Designing a helical binder for an actinomycete DUF5655 protein

This site on an actinomycete DUF5655 domain-containing protein posed a problem of mixed chemistry. Its strands, loops and a short helical turn placed aromatic and aliphatic side chains among charged and polar ones. A binder had to cover the oily groups without cutting the polar ones off from hydrogen-bonding partners. All structures and changes in binding described here were computed, and none was measured.

Target sequence: MDARERLTASRTGAAVLRRVRSEVRKLGGAEERATTSQVAFRRRRGFAYLWVPGQYVASDVPVVISLALPTHVRSSRFKEVVQPSVGVWMHHLEVRKVGELDAEFREWLERAYQGAA

Starting binder: SKKKKEKKLLQYVLDAKIMVDNGNEKDIEQALEFLIKHIKDAAKESPKDPKKRKKLKKFIKILAKALKKGELAKNNEKLREIFEKMIKEIFK

Predicted structure:
């Protein structure tokens, strides 16, 4: 079972995946790739990753969306922001309802999308 | 809490995996150093599970050996296998 199957096993996961697919399509399209642990959206590089924490650890969070950005975006909505390398900031957003994917999220996704060109 | 710390460690493994998939040699080197630091911190925080502590120390050694060997971008498939094994052995 890969991450796409795990994500779509819940109503929220399926809805979030559909919404991100739709928004990425509007931005110009990208490759969707599933591994065991994550569903990745990729251009020259991956910029958005969806995963289900509960498949590995005790968590009631349906979906995490991780955005790769070249700068540190400051918002209390991010559960955590880390810098695994000097040029990449990973922003982790816990999503419990598809409605949370609002205009502010679309702006972040667009920035991640453009940074992956 | 213990649940929060486990979720963060999982997240850091996934962050390193992302860097292996996307990065140049320097990005991957930095991501492995980032991950090793967090695994060391997790091992030092004295989890009540000696088997988990042993597994954490095992992966520190594996990752450090990969750093010493170099050619990380060229060998990214092997690094991905290491991350998948780490996730399976350390979590759930």
């Amino acid at each position: 079972m890969d991450a796409r199957e795990r994500l779509t096993a819940s109503r929220t996961g399926a809805a979030v995946l559909r919404r991100v697919r739709s928004e990425v399509r509007k931005l110009g399209g990208a490759e969707e790739r599933a591994t065991t642990s994550q569903v990745a959206f990729r251009r020259r590089r991956g910029f958005a990753y969806l995963w289900v924490p509960g498949q590995y650890v005790a968590s009631d969070v349906p979906v995490v969306i991780s955005l790769a950005l070249p700068t540190h975006v400051r918002s209390s909505r991010f559960k955590e922001v880390v810098q695994p390398s000097v040029g990449v900031w990973m922003h982790h957003l816990e999503v419990r309802k598809v409605g949370e994917l609002d205009a502010e999220f679309r702006e972040w996704l667009e920035r991640a999308y453009q940074g992956a060109a | 809490s213990k649940k929060k710390k486990e979720k963060k460690l999982l997240q850091y493994v996934l962050d390193a995996k992302i860097m292996v998939d996307n990065g140049n040699e320097k990005d991957i080197e930095q991501a492995l150093e980032f991950l090793i630091k967090h695994i060391k911190d997790a091992a030092k925080e004295s989890p009540k599970d000696p088997k988990k502590r042993k597994k954490l120390k095992k992966f520190i050694k594996i990752l450090a050996k990969a750093l010493k060997k170099g050619e990380l971008a060229k060998n990214n498939e092997k690094l991905r296998e290491i991350f998948e094994k780490m996730i399976k052995e350390i979590f759930k």

The starting binder, the first parent, laid helix 1 across the target's Trp51, Tyr49 and Met90. Helix 2 met the target's Pro84 loop, while helix 4 and the tail reached the target's Tyr56. All edits were made in the binder, each time on the parent, meaning the best design so far.

With Q11K+D15E+D21F+K92R, predicted binding was much weaker. In the parent, binder Gln11 and Asp15 had hydrogen-bonded to target Glu80 and His92, respectively. The new design had no reliable modelled placement, so the loss could not be traced to particular contacts.

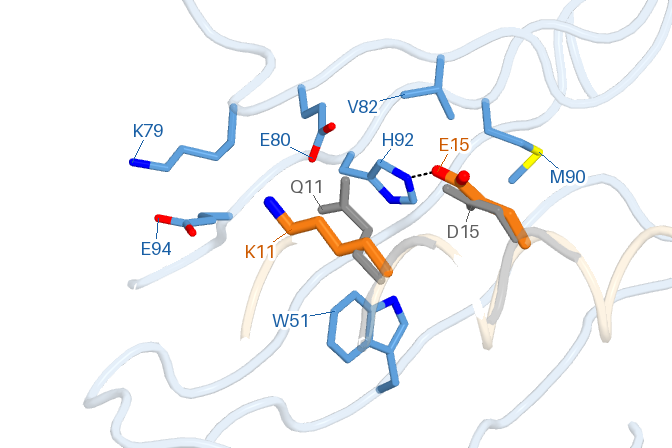
Q11K and D15E near target Trp51, Glu80 and His92, with old side chains in gray, new ones in orange and target residues in blue. Throughout, dashed lines are the polar contacts of just the one model drawn; the description keeps to bonds found in a majority of the models.

E6H+Q30S+F91Y reduced predicted binding. On binder helix 2, Ser30 still touched target Ser85 but lacked the glutamine's hydrogen bond to the backbone of target Val86, perhaps being too short. In the tail, Tyr91 kept the phenylalanine's partners, although neighbouring Lys92 lost its backbone bond to target Tyr56.

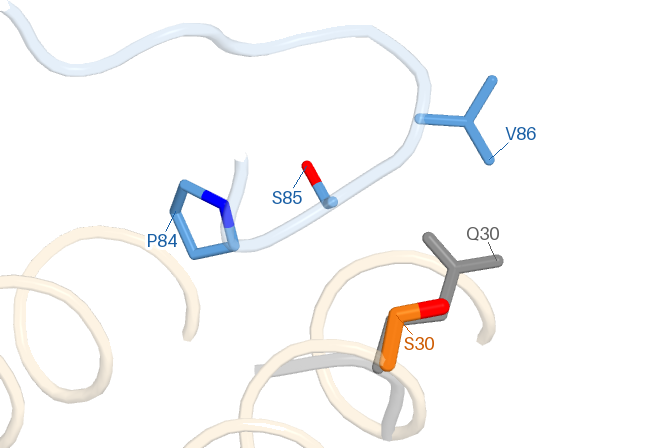
Q30S beside target Pro84, Ser85 and Val86.

The modelled interface deteriorated with E6D+K8Y+L14F+D27Q. Binder Phe14, midway along helix 1, reached more of the target than leucine had, adding Ser37 and Tyr56. However, binder Leu10 left target Trp51, suggesting that the ring crowded its neighbours. Binder Gln27 also lacked the aspartate's hydrogen bond to target Ser85.

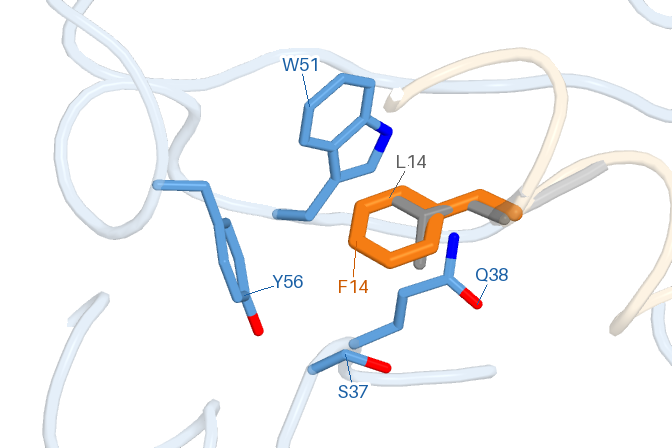
L14F among target Ser37, Gln38, Trp51 and Tyr56.

K7M+Q11I+K17R+I18Q made predicted binding stronger. Binder Met7 gave up the lysine's salt bridge to target Glu94 and lay against target Trp51 and Pro53. A turn along, Ile11 traded a hydrogen bond to target Glu80 for packing there, while staying on target Trp51 and His92. Binder Arg17 and Gln18 both hydrogen-bonded to target Gln38. Nonpolar groups around the tryptophan and polar groups farther along plausibly matched the surface better, though no edit was tested alone. This design became the parent.

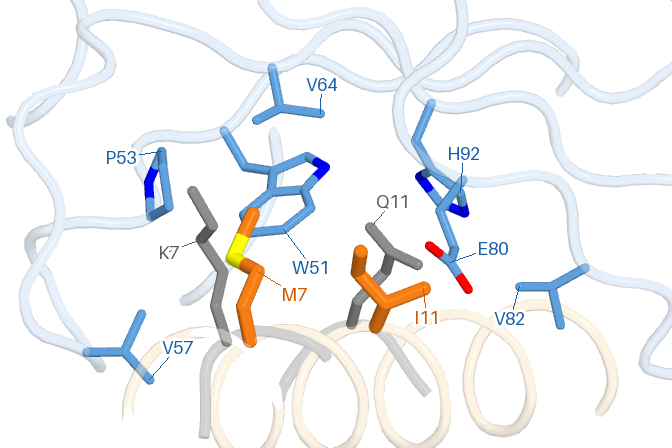
K7M and Q11I around target Trp51, Pro53, Glu80 and His92.

Predicted binding fell sharply with L14M+F91K+K92P. Binder Met14 kept the leucine's contacts and added target Ser37, but the tail largely let go. Its Lys91 only grazed target Tyr56, where phenylalanine had packed, and its Pro92 made no lasting contact. Losing the aromatic partner for that tyrosine was a plausible cost.

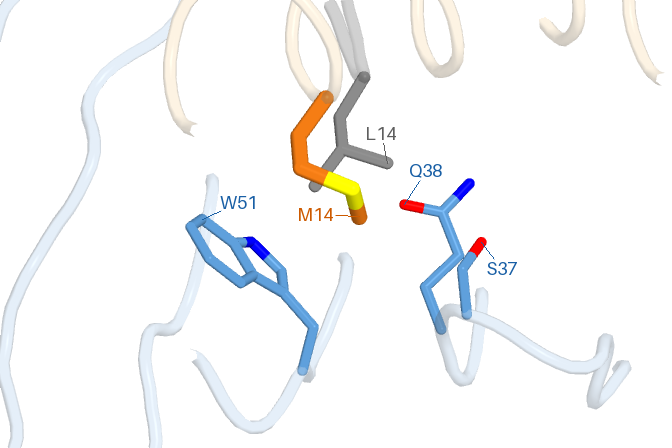
L14M beside target Ser37, Gln38 and Trp51.

For K3R+L10H+L14F+F34M, the modelled interface was far poorer. Binder His10 touched the same target residues as leucine, Trp51, Tyr56 and Val57, but brought polar nitrogens into an oily patch. Binder Phe14 lost target Gln38, and Met7 slid from target Trp51 and Pro53 to Val57. The new rings may have disturbed how helix 1 sat.

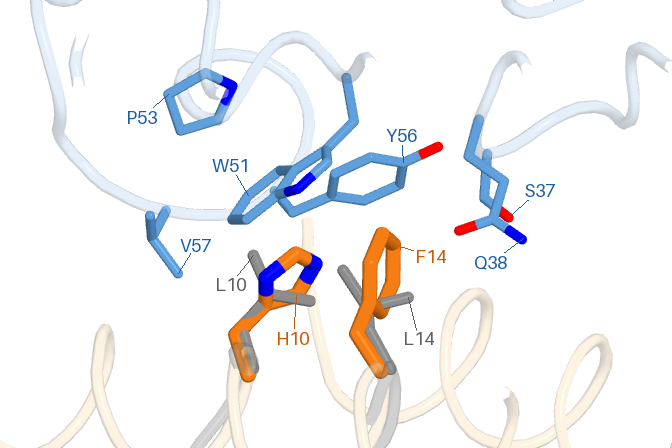
L10H and L14F near target Trp51, Tyr56 and Val57.

K8N+L10V+K92W left predicted binding essentially unchanged, and the parent was kept. Binder Val10 held target Trp51 and Tyr56 but no longer reached Val57. At the binder's end, Trp92 spread over target Tyr56, Val57 and Ala58. Either a smaller aliphatic residue sufficed at position 10, or the tryptophan made up for it.

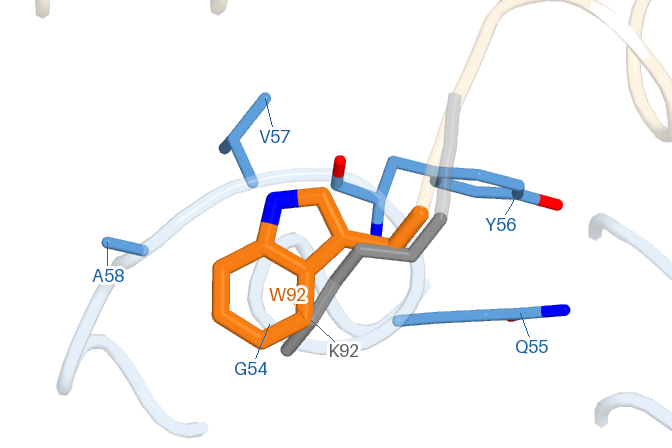
K92W alongside target Tyr56, Val57 and Ala58.

L14M+D15L+M19Q+F34L greatly weakened predicted binding. Binder Leu15 added packing on target Val82 but could not replace the aspartate's hydrogen bond to target His92. Binder Gln19 lost the methionine's contact with target Val88, and Leu34 only brushed target Val82 and Pro84, which phenylalanine had covered. The design thus gave up both a polar partner and nonpolar cover.

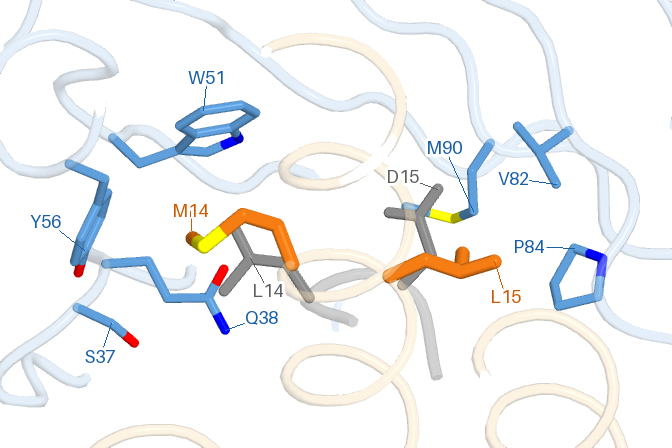
D15L and L14M with target Trp51, Val82, Pro84 and Met90.

Predicted binding was reduced by Q18M+N22S+F34W. Binder Met18 packed on target Gln38, Tyr49 and Met90 but could not repeat the glutamine's hydrogen bond. Near the end of helix 1, Asn22 had bonded to target Arg42, Tyr49 and the Gly46 backbone, whereas the shorter serine held nothing steadily. Binder Trp34 kept the phenylalanine's partners, so the lost polar contacts seemed the likelier cause.

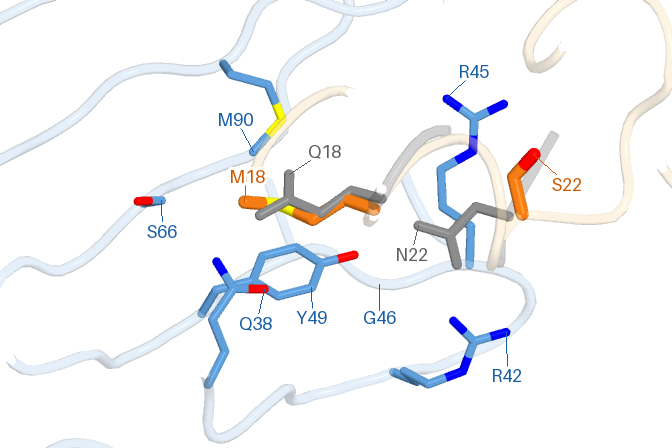
Q18M and N22S near target Gln38, Arg42, Gly46 and Tyr49.

With I11H+Y12E+D15I+Q30Y, the modelled interface deteriorated markedly. Binder His11 made a hydrogen bond to target Glu80, but Glu12 put a negative charge near that same carboxylate, where tyrosine had offered packing on target Val82. Binder Ile15 dropped the bond to target His92, and Tyr30 the bond to the target's Val86 backbone. Repulsion and unpaired polar groups may both have contributed.

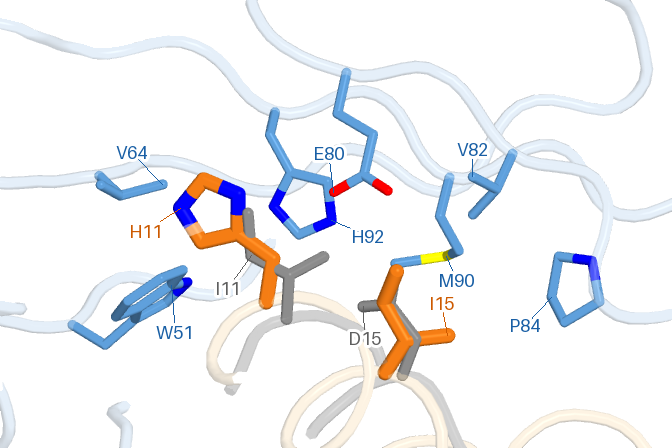
I11H and D15I among target Trp51, Glu80, Met90 and His92.

E6Q+D15S+F34W improved predicted binding. Binder Ser15 kept the aspartate's hydrogen bond to target His92 and its packing on target Met90, with less bulk and no charge to bury. Nearby, binder Gln18 gained hydrogen bonds with target Ser66 and Tyr49, as though helix 1 had settled more snugly. Binder Trp34 covered target Val82 and Pro84, as phenylalanine had, and Gln6 stayed at the fringe. Serine was a plausible contributor, but its share could not be separated. These edits were carried forward into the new parent.

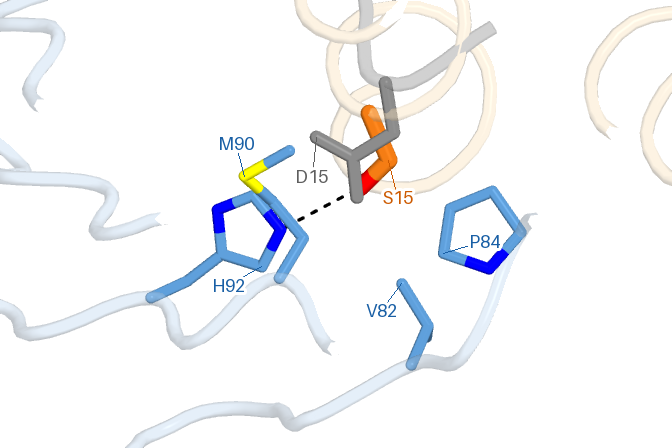
D15S beside target Val82, Pro84, Met90 and His92.

L10A+I11V+S15F+A31S gave much weaker predicted binding. Binder Ala10 no longer reached target Trp51 or Tyr56, Val11 lost target Glu80, and Met7 slipped off target Trp51 and Pro53. Binder Phe15 packed against target His92 in place of the serine's hydrogen bond. The helix had apparently lost bulk where it was useful and gained it where space was tight.

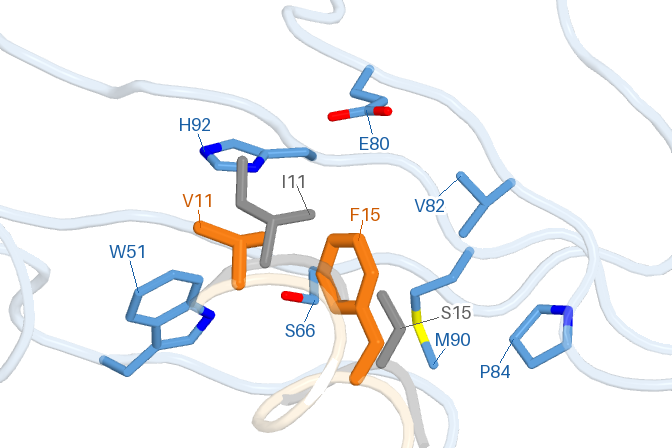
S15F and I11V near target Trp51, Val82, Met90 and His92.

The modelled interface worsened with Q30Y+E84T+K92V. Binder Tyr30 lay along target Pro84, Ser85 and Val86, but without the glutamine's bond to the loop backbone. On helix 4, binder Glu84 had hydrogen-bonded to target Thr35 and Ser37, and the shorter threonine made no steady contact. Binder Val92 kept only target Tyr56. Wider packing on the loop did not seem to repay these losses.

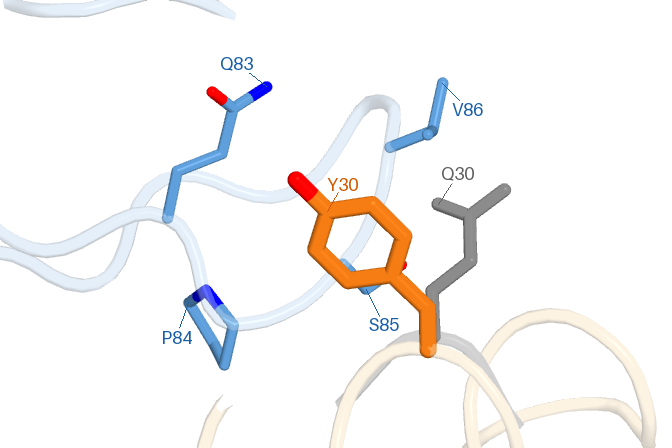
Q30Y against target Pro84, Ser85 and Val86.

Predicted binding was weaker for L14K+Q18V+D21E. Binder Lys14 gained hydrogen bonds to target Ser37 and Gln38, though it brought a charge next to target Trp51. Binder Val18 kept the glutamine's packing but none of its hydrogen bonds. Binder Asp21 had formed a salt bridge with target Arg42, which glutamate scarcely touched, suggesting that reach mattered as well as charge.

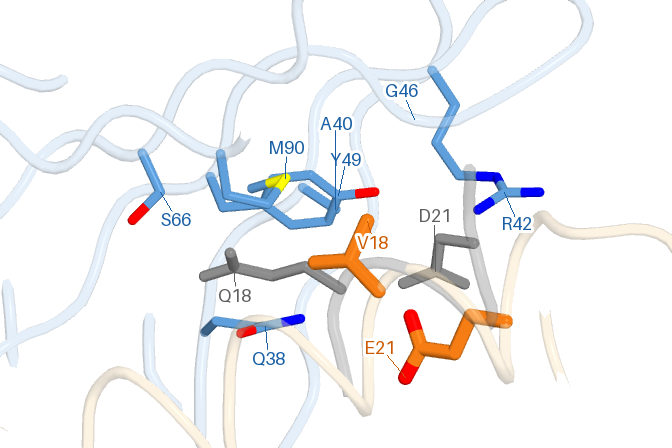
Q18V and D21E among target Gln38, Arg42, Tyr49 and Ser66.

K8E+S15Q+R17T+Q30Y reduced predicted binding substantially. Binder Glu8 placed like charge near target Glu80, Thr17 bonded to target Gln38 instead of Thr35, and Tyr30 again lacked the bond to target Val86. Binder Gln15 kept the hydrogen bond to target His92 but also pressed on target Val82 and Pro84, while binder Trp34 left that proline. A polar group at position 15 might therefore need to be small too.

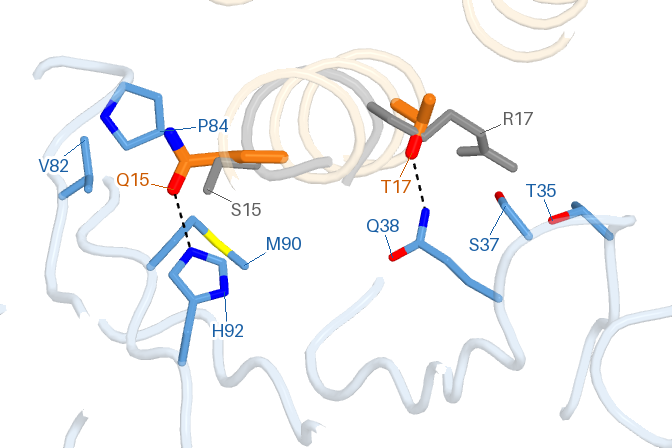
S15Q and R17T with target Thr35, Gln38, Pro84 and His92.

Under L10E+I11F+W34M, the modelled interface deteriorated severely, and the binder shifted on the target. Binder Glu10 made no stable contact where leucine had covered target Trp51, Tyr56 and Val57, consistent with the cost of burying a carboxylate. Binder Phe11 extended to target Lys79, Met7 left target Trp51 and Pro53, and Met34 lost the tryptophan's contact with target Val82.

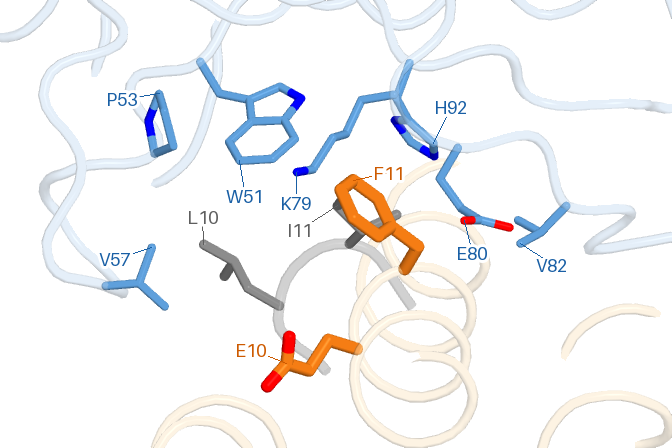
I11F and L10E around target Trp51, Val57, Lys79 and Glu80.

M19S+Q30L+E84S+F91Y left predicted binding far weaker. Binder Met19 had spanned target Pro84, Val88 and Met90, but serine reached only the proline, presumably leaving nonpolar surface uncovered. Binder Leu30 could not bond to the target's Val86 backbone, and binder Ser84 lost the glutamate's hold on target Thr35 and Ser37. Binder Tyr91 kept the phenylalanine's contacts.

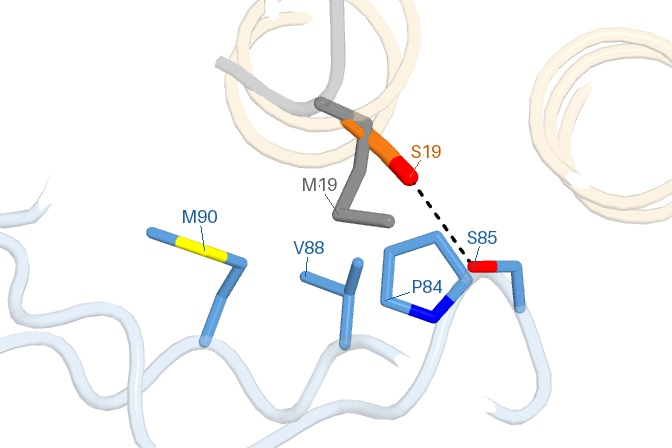
M19S beside target Pro84, Val88 and Met90.

With R17W+R80K+K92G, predicted binding was about the same, so the parent stayed. Binder Trp17 replaced a hydrogen bond to target Thr35 with packing on target Thr35, Gln38 and Tyr49. Binder Lys80, like the arginine, sat near the positive charges of target Arg33 and Arg42. Binder Gly92 lost the lysine's contacts, implying that they were dispensable or offset by the tryptophan.

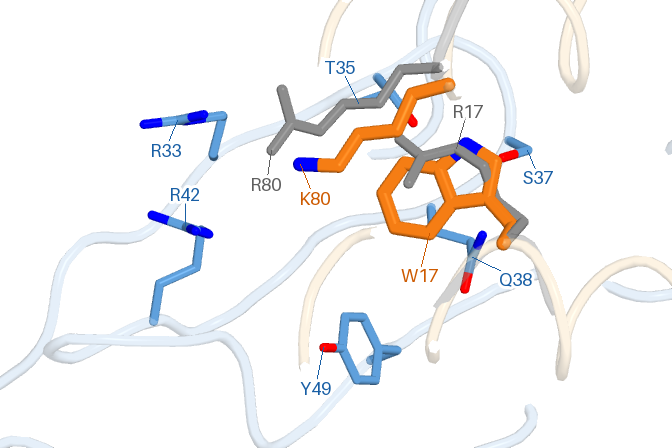
R17W and R80K near target Arg33, Thr35, Arg42 and Tyr49.

Predicted binding dropped steeply with M7V+D21W+Q30M+K92H. Binder Val7 touched target Val57 rather than Trp51 and Pro53, and Ile11 also left that tryptophan. Binder Trp21 lay on target Arg33 and Thr35, forfeiting the aspartate's salt bridge to target Arg42. Binder Met30 lacked the bond to target Val86, and binder His92 had no steady contact. Both ends of helix 1 appeared to have lost their moorings.

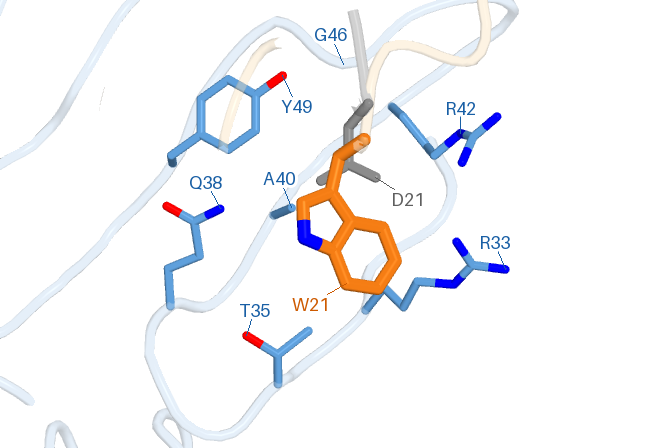
D21W among target Arg33, Thr35, Arg42 and Tyr49.

The best design overall combined K7M+Q11I+K17R+I18Q with E6Q+D15S+F34W. It had stronger predicted binding than the start and a confidently modelled interface.

Final binder: SKKKKQMKLLIYVLSARQMVDNGNEKDIEQALEWLIKHIKDAAKESPKDPKKRKKLKKFIKILAKALKKGELAKNNEKLREIFEKMIKEIFK

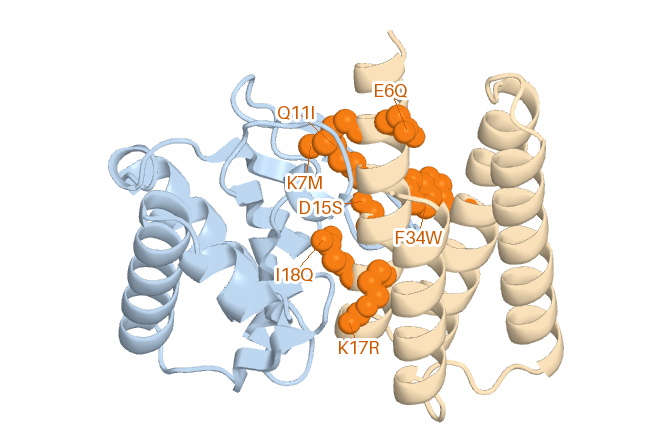
The whole final complex, with the target in pale blue, the binder in pale orange and side chains differing from the start as orange spheres.

Because edits always came in groups, the preferences at individual positions remained inferences. The predictions favored aliphatic side chains around target Trp51, supplied by binder Met7, Leu10, Ile11 and Leu14. Binder Met19 and an aromatic residue at 34 covered the nonpolar surface around target Pro84, and binder Phe91 lay on target Tyr56. Among these, the predictions favored polar groups of the right length: a small one at binder position 15 for target His92, Gln18 for target Gln38 and Ser66, Asp21 and Asn22 for the target's Arg42 to Gly46 stretch, Gln30 for the target's Val86 backbone, and binder Glu84 for target Thr35 and Ser37.

Binder positions 17 and 92 appeared more tolerant. The predictions argued against acids near target Glu80, polar or very small residues at binder position 10, rings at 14, larger side chains at 15, and trading the hydrogen bonds of Gln18 or Gln30 for extra packing.